The target was a bacterial aminodeoxychorismate/anthranilate synthase component 2.

Target sequence: MILVLDNYDSFVHNLARYVRLAGYETQVVRSDAIDADGVAALSPEALVLSPGPGTPANAGCCVELVRQFSDTLPILGVCLGHQAIVEAFGGRVVRTAEPLHGRTSLIRHDCGKLFAGAPSPLTVCRYHSLIAEAETLPDCLRATAWTDDGVVMAVEHRSRPIFGVQFHPEAILTEAGQLLIRNFCGAIREE

Starting nanobody, numbered sequentially along the chain: QVQLVESGGGLVQAGGSLRLSCAASGFTISRRAMWWYRQAPGKEREWVAAISRTGDNTWYADSVKGRFTISRDNAKNTVYLQMNSLKPEDTAVYYCNVLIWRRGRWARRYWGQGTQVTVSA

A model of the two together, with the target as the first chain:
């Protein structure tokens, strides 16, 4: 079972459906209705942190859950969840000069792990006003995807199966969104 | 072959203490989080405590917070559960387990055979 933490995202069930299509049962729980003891009690195989409105401070317990479970569980963070991962490891999340509301962008990526078999450049759907600040990205995270103007669009932990994407793989306008979710589920491996 | 062997159970009076051990073989616990569960007669198995692979994080069920402490000794490949201020409701078979991630989409949970803890009034 993969635990999907819902940050009040209208489309969280699409994200959960992609996880189910990858062969995993899912449980969707609101991020403000569970704590670290509750997550441990569910004994999930992985965590998926949903998109949501606002800042990582509005992501319920997600930042703390990343801190507590980063050495224990695989984690995928999407949009707000990606930003929660960046903050949990000591990076900064900052406002972009040009907010994006349902627009697409081309990203270049590292063609590995999460992006295995995906085209580069890849068309992705964006819906955010906040981005990870590239200059403060912590040493334990590496950027794995970028826009042409240098916005960090994905991160990966250097030693653990922890991944963040700024874009929306569950959105219909994102190329290969199901492939990216399958790749995360395939990355649930013994270290 | 992954094996987990619990020990340290027994009969104790209410208010007493026990320390359970979970010795692992066939894998190294240093790369794994570890869990304790318990099962009382006629009840479903319930989660008790968990510890992260480094030991930096520990988690507890509400019914045992402040009384039980999970710890690990990676050099001995062993996880412990220190149980203080025991109550009759803590009477159960105690199990440790580990979730081992496989390449691909399969993870498997491995269980020990358990150790009996009986708390008399």
């Amino acid at each position: 079972m993969i635990l999907v933490l819902d940050n009040y995202d209208s489309f969280v069930h699409n994200l959960a459906r992609y996880v189910r299509l990858a062969g995993y049962e899912t449980q969707v729980v609101r991020s403000d209705a569970i704590d670290a003891d509750g997550v441990a009690a569910l004994s999930p195989e992985a965590l998926v942190l949903s998109p949501g409105p606002g800042t990582p401070a509005n992501a319920g317990c997600c930042v703390e859950l990343v801190r507590q479970f980063s050495d224990t569980l695989p984690i995928l963070g999407v949009c707000l969840g990606h930003q929660a991962i960046v903050e949990a490891f000591g990076g900064r999340v900052v406002r972009t000069a040009e907010p994006l509301h349902g627009r697409t962008s081309l990203i270049r990526h590292d063609c590995g792990k999460l992006f295995a078999g995906a085209p580069s450049p890849l068309t992705v759907c964006r819906y955010h006003s906040l981005i990870a600040e590239a200059e403060t990205l912590p040493d334990c995270l590496r950027a794995t995807a970028w826009t042409d103007d240098g916005v960090v669009m994905a991160v990966e932990h250097r030693s653990r199966p922890i991944f963040g994407v700024q874009f929306h793989p569950e959105a219909i306008l994102t190329e290969a969104g199901q492939l990216l979710i399958r790749n995360f589920c395939g990355a649930i491996r013994e270290e | 072959q992954v094996q987990l062997v619990e020990s340290g159970g027994g009969l104790v009076q209410a208010g007493g203490s026990l320390r359970l051990s979970c010795a692992a073989s066939g894998f190294t616990i240093s790369r794994r989080a570890m869990w304790w569960y318990r099962q009382a007669p006629g009840k479903e198995r319930e989660w008790v405590a968990a510890i992260s692979r480094t030991g930096d994080n520990t988690w507890y069920a509400d019914s045992v917070k402040g009384r039980f402490t999970i710890s690990r000794d990676n050099a001995k490949n062993t996880v412990y559960l220190q149980m203080n201020s025991l109550k009759p409701e803590d009477t159960a078979v105690y199990y440790c387990n580990v979730l081992i991630w496989r390449r691909g989409r399969w993870a498997r949970r491995y269980w020990g055979q358990g150790t009996q803890v009986t708390v008399s009034a």

All structures and binding outcomes here were computed predictions, and none was measured.

## Variant 1: position 53

The first mutation was R to P at position 53, in the binder's CDR2. The starting design had no reliable pose, so R53 had no assignable contacts. The model predicted greatly improved binding, and this variant became the parent sequence. P53 packed against target loop residues D71 and T72. Proline's compact ring and restricted backbone may have shaped CDR2 to fit there.

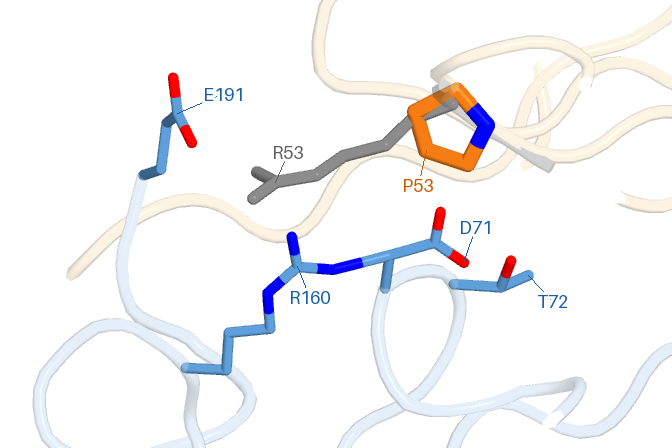
R to P at position 53 near target D71 and T72, with the old side chain gray, the new one orange and target residues blue. The close-ups each come from a single predicted structure, whose polar contacts are dashed; the text follows the consensus of the predictions, so the two can differ.

## Variant 2: position 52

The neighboring binder residue, which only grazed target D71 and T72, was changed from S to N at position 52. The predicted binding was much weaker than the parent's. No dependable pose remained. Despite its light contact, serine may have mattered by being small enough for a tight space.

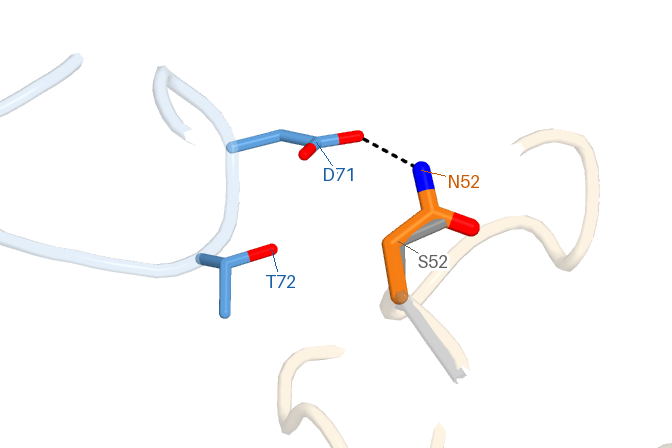
S to N at position 52, with target D71 and T72.

## Variant 3: position 109

In the binder's CDR3, R to H at position 109 replaced a residue that hydrogen-bonded to the backbone of target S43. As a result, much of the predicted affinity was lost. The model could no longer place the binder reliably. Histidine, shorter and usually uncharged, probably could not reproduce arginine's reach to that backbone.

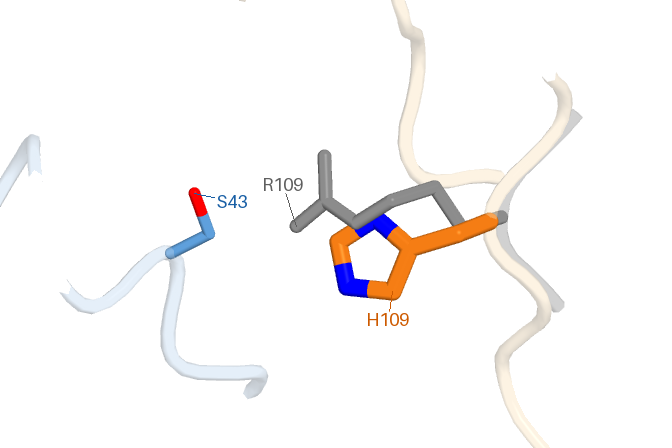
R to H at position 109, with target S43.

## Variant 4: position 99

The mutation L to A at position 99 shortened a CDR3 side chain that packed against target E45. Modeling indicated impaired binding. A99 made no steady contact, and two hydrogen bonds disappeared elsewhere: binder W101 to the backbone of target I188, and the backbone of binder R103 to that of target R189. Leucine's bulk therefore seemed to help position the rest of CDR3.

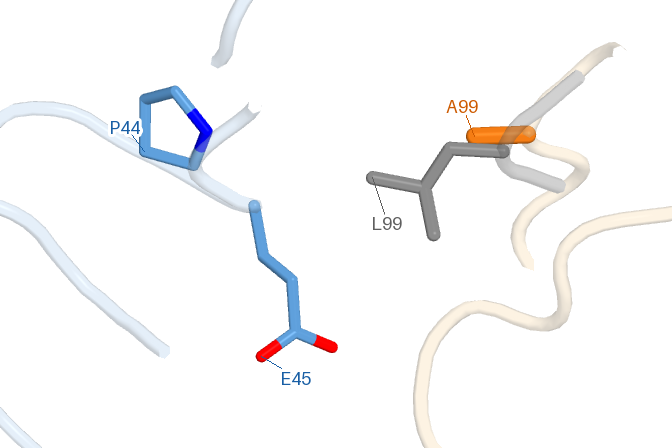
L to A at position 99, with target P44 and E45.

## Variant 5: position 53

Next came P to M at position 53, where the binder's proline rested on target D71 and T72. Relative to the parent, binding was predicted to weaken sharply. The variant had no trustworthy pose. Methionine, like the original arginine, is long and flexible, which suggested that hydrophobicity could not substitute for proline's shape.

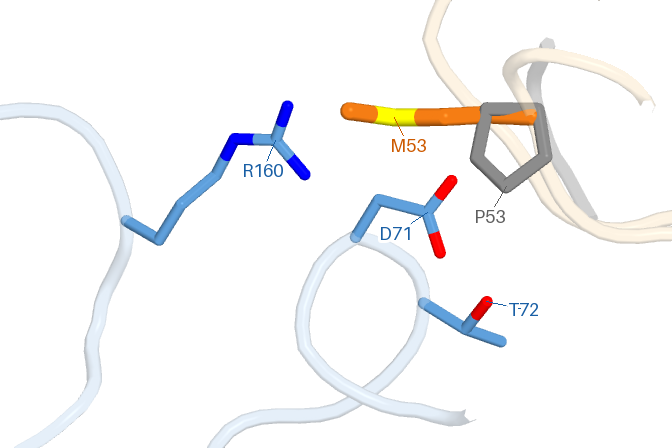
P to M at position 53, with target D71, T72 and R160.

## Variant 6: position 102

The CDR3 mutation R to A at position 102 removed a side chain that lightly brushed target R189 and E191. With this change, computed affinity fell steeply. No convincing pose was found. Such faint contacts did not explain the loss, although arginine's charge may have complemented the acidic end of the target chain.

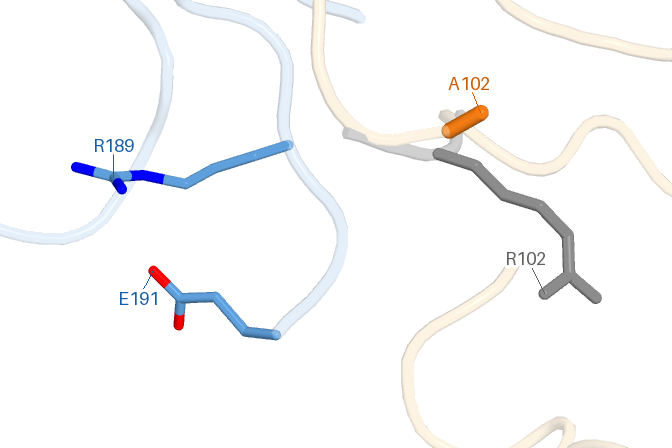
R to A at position 102, with target R189 and E191.

## Variant 7: position 102

The same binder arginine, at the fringe of target R189 and E191, was changed from R to Y at position 102. The model predicted poorer binding. Y102 grazed target R189 and E190. Binder W35 and R109 gained packing on target S43, while binder W106 lost its packing on target R189. Tyrosine fared less badly than alanine, so size may have partly compensated for the missing charge.

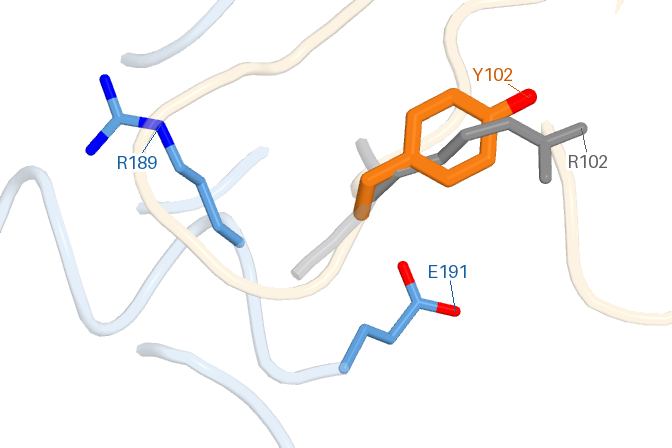
R to Y at position 102, with target R189 and E191.

## Variant 8: position 59

The mutation W to M at position 59 altered a CDR2 residue that packed on the target's helical residues A36, D37, A40, Q68 and F69 and hydrogen-bonded to Q68. Predicted binding was far below that of the parent. The binder no longer had a well-defined placement. Methionine lacks both the broad ring and the hydrogen-bond donor that probably let tryptophan bridge these helices.

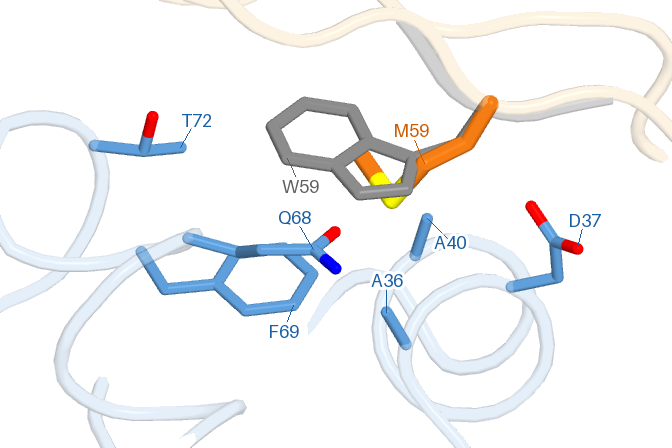
W to M at position 59, laid onto the parent's pose, with target A36, D37, A40, Q68 and F69.

## Variant 9: position 107

In CDR3, A to S at position 107 changed a binder residue that packed against target E45. As a result, predicted affinity was gained, and the variant became the new parent, carrying P53 and S107. The serine hydrogen-bonded to target E45. Its hydroxyl likely gave the glutamate a polar partner while adding little bulk.

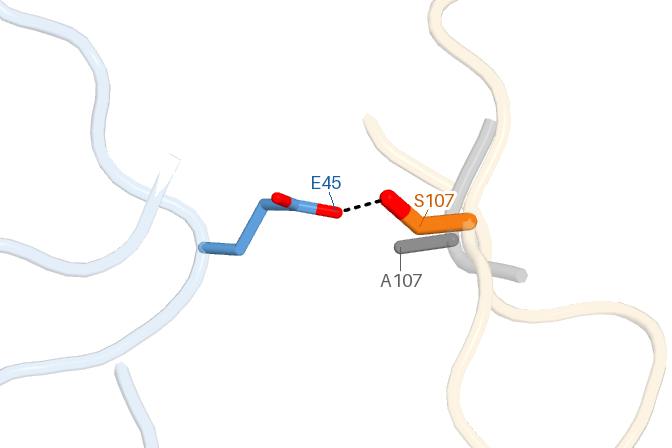
A to S at position 107, with target E45.

## Variant 10: position 109

The mutation R to G at position 109 removed the binder side chain at the hydrogen bond to the backbone of target S43. The model reported severely impaired binding. It found no reliable pose. Together with the histidine result, this suggested a need for a long hydrogen-bond donor, though glycine may also have loosened the loop.

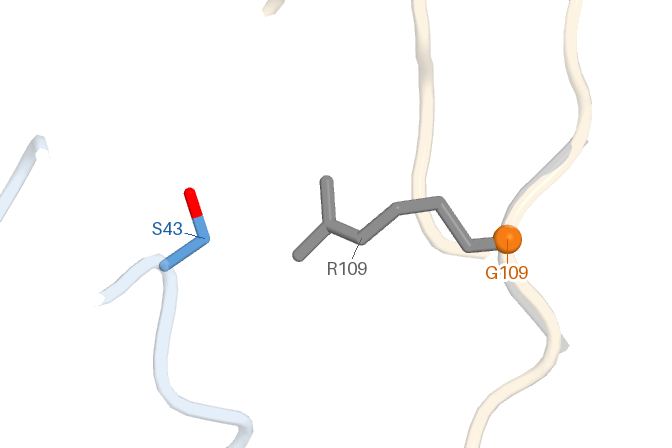
R to G at position 109, laid onto the parent's pose, with target S43.

## Variant 11: position 52

The binder serine lying just within reach of target D71 and T72 was changed from S to H at position 52. The prediction was for much weaker binding than the parent's. The pose became uncertain. Both asparagine and histidine can form hydrogen bonds but are larger than serine, so crowding was a plausible shared cause.

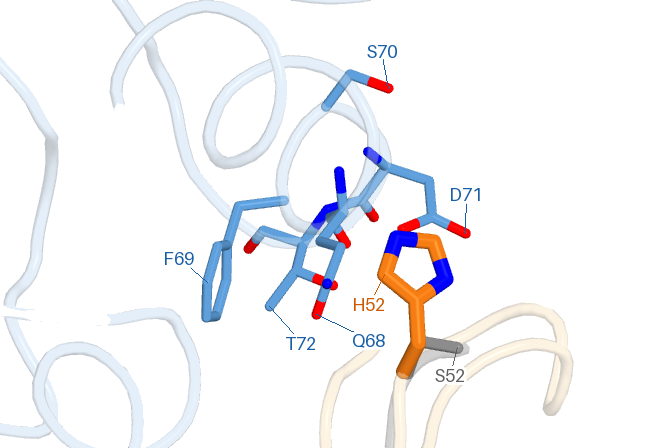
S to H at position 52, laid onto the parent's pose, with target D71, T72 and nearby residues.

## Variant 12: position 53

The mutation P to Y at position 53 put an aromatic ring where the binder's proline met target D71 and T72. Expected affinity dropped greatly as a result. Y53 packed only on D71. Binder S52 and T54 gained hydrogen bonds to D71, and T54 also packed on it, but binder W59 lost its packing on target D37. The new bonds apparently could not offset an altered CDR2 fit.

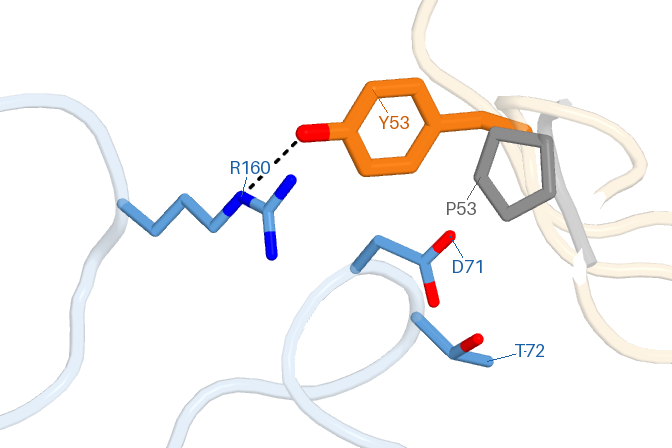
P to Y at position 53, with target D71, T72 and R160.

## Variant 13: position 99

The binder leucine that rested against target E45 was changed from L to F at position 99. Modeling pointed to greatly impaired binding. No credible pose emerged. Since alanine had also fared worse, the position seemed to suit a medium-sized aliphatic side chain, with a rigid ring probably too bulky.

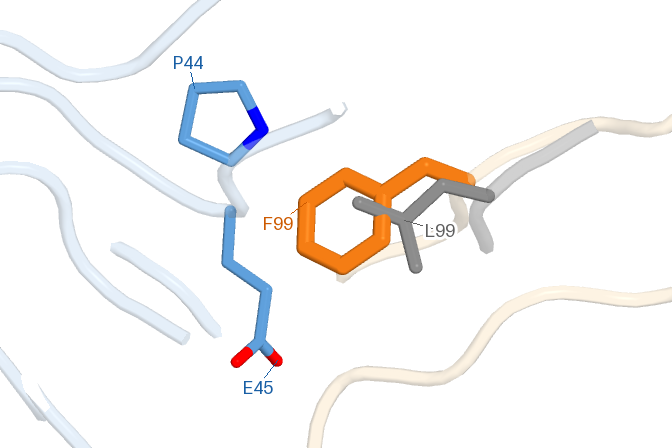
L to F at position 99, with target P44 and E45.

## Variant 14: position 101

The CDR3 mutation W to R at position 101 replaced a residue that packed on target E45, I188 and R189 and hydrogen-bonded to the I188 backbone. Predicted binding was far stronger than the parent's, and R101 was carried forward with P53 and S107. The arginine hydrogen-bonded to the backbone of target E45 and packed on target P74 and E191. A flexible, positive side chain probably suited the space near these two glutamates better than tryptophan did.

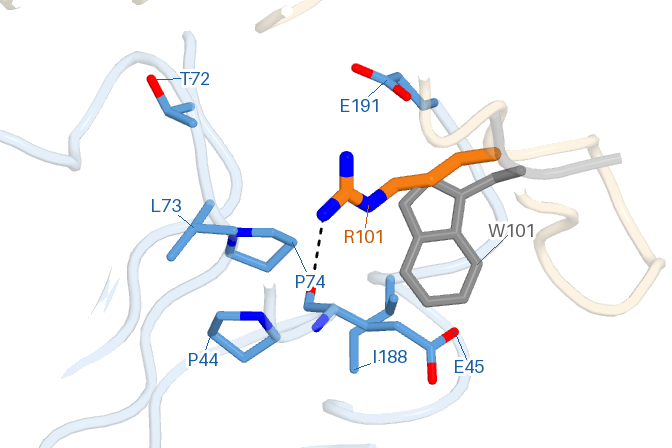
W to R at position 101, with target E45, P74, I188, E191 and their neighbors.

## Variant 15: position 106

The mutation W to F at position 106 reduced the size of a CDR3 ring that lay against target G23 and Y24. Predicted affinity was essentially neither gained nor lost, and the parent was retained. F106 packed on the same two residues, so a single aromatic ring appeared sufficient.

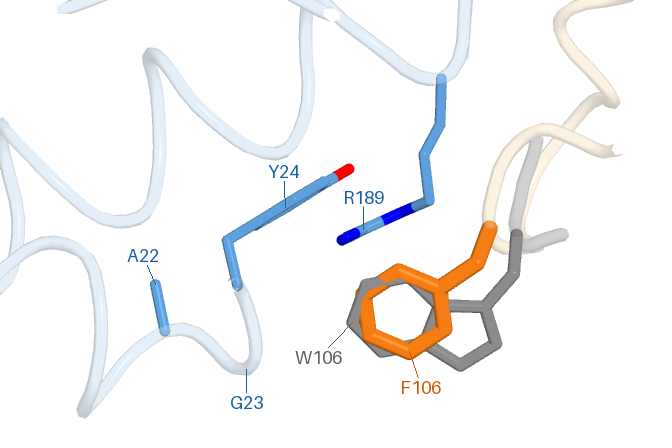
W to F at position 106, with target G23, Y24 and nearby residues.

## Variant 16: position 105

In CDR3, R to K at position 105 exchanged a binder residue that made only glancing contact with target R189. The model predicted about the same binding, so the parent stayed in place. K105 touched R189 just as lightly. This peripheral position seemed to accept either basic side chain.

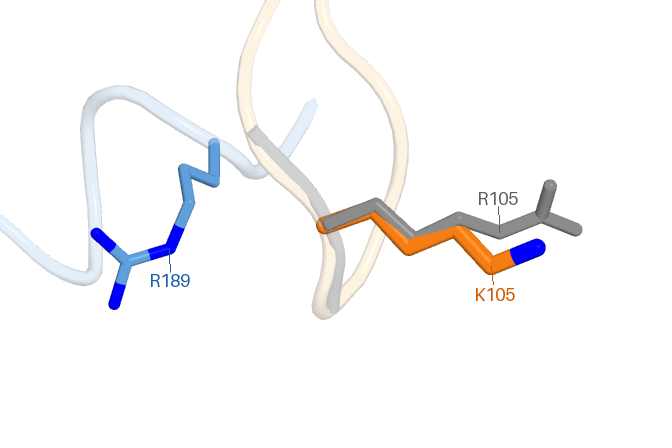
R to K at position 105, with target R189.

## Variant 17: position 59

The mutation W to M at position 59 was tried on the parent that now included S107 and R101. Binder W59 still covered target A36, D37, A40, Q68 and F69 and hydrogen-bonded to Q68. Binding was predicted to be far weaker than the parent's. Again there was no dependable pose, suggesting that the CDR3 gains could not replace this tryptophan's contacts.

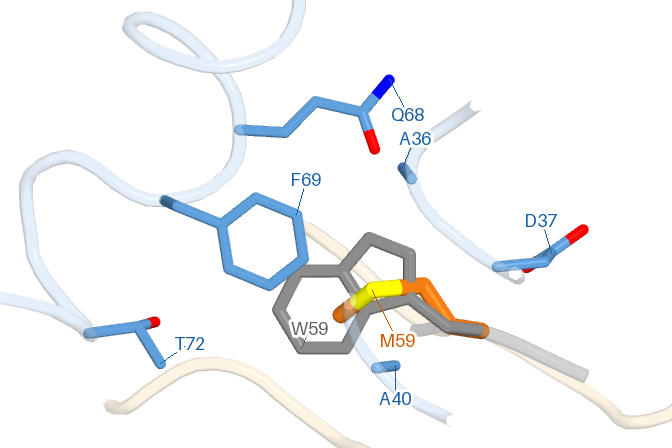
W to M at position 59, with target A36, D37, A40, Q68 and F69.

## What the predictions favored

The best design was variant 14, which carried R to P at position 53, W to R at position 101 and A to S at position 107. It had a confidently modeled interface and far better predicted binding than the start.

Final sequence: QVQLVESGGGLVQAGGSLRLSCAASGFTISRRAMWWYRQAPGKEREWVAAISPTGDNTWYADSVKGRFTISRDNAKNTVYLQMNSLKPEDTAVYYCNVLIRRRGRWSRRYWGQGTQVTVSA

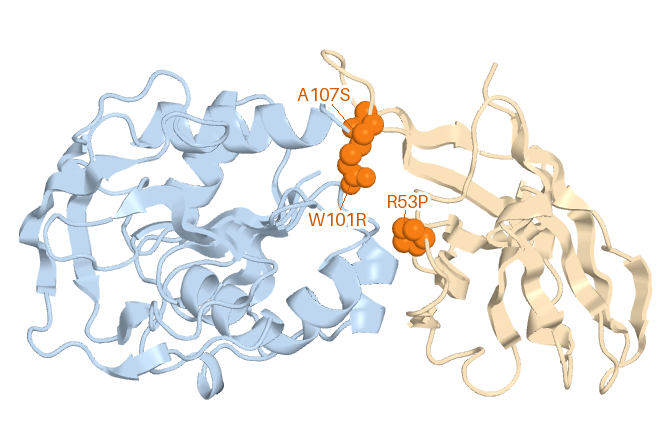
The final complex, with the target pale blue, the binder pale orange and side chains that differ from the start as orange spheres.

On the target's helices, the predictions favored binder W59, with its broad ring and hydrogen bond to Q68. Untested binder residues surrounded it: W47 packed on target D37, A40 and A41, N57 hydrogen-bonded to the Q68 backbone, the Y60 backbone bonded to D37, and K65 formed a salt bridge with D37. Beside target D71 and T72, the preference was for a small serine at binder position 52 and a rigid proline at 53.

Around target S43 and E45, the predictions favored a medium aliphatic residue at binder position 99 and long, basic donors at 101 and 109 that reached the target backbone. Binder W35 and Y37 also hydrogen-bonded to S43. Serine was preferred to alanine at binder position 107, although its bond to E45 was not among the final design's main contacts. Arginine was favored at 102, next to the backbone bond between binder R103 and target R189. Either aromatic tried served at 106, and either basic residue at 105.

The predictions argued against enlarging binder position 52, replacing P53, shrinking or enlarging L99, and giving up W59, R102 or R109. They also cautioned against treating a lightly contacting residue, such as binder S52 or R102, as free to change.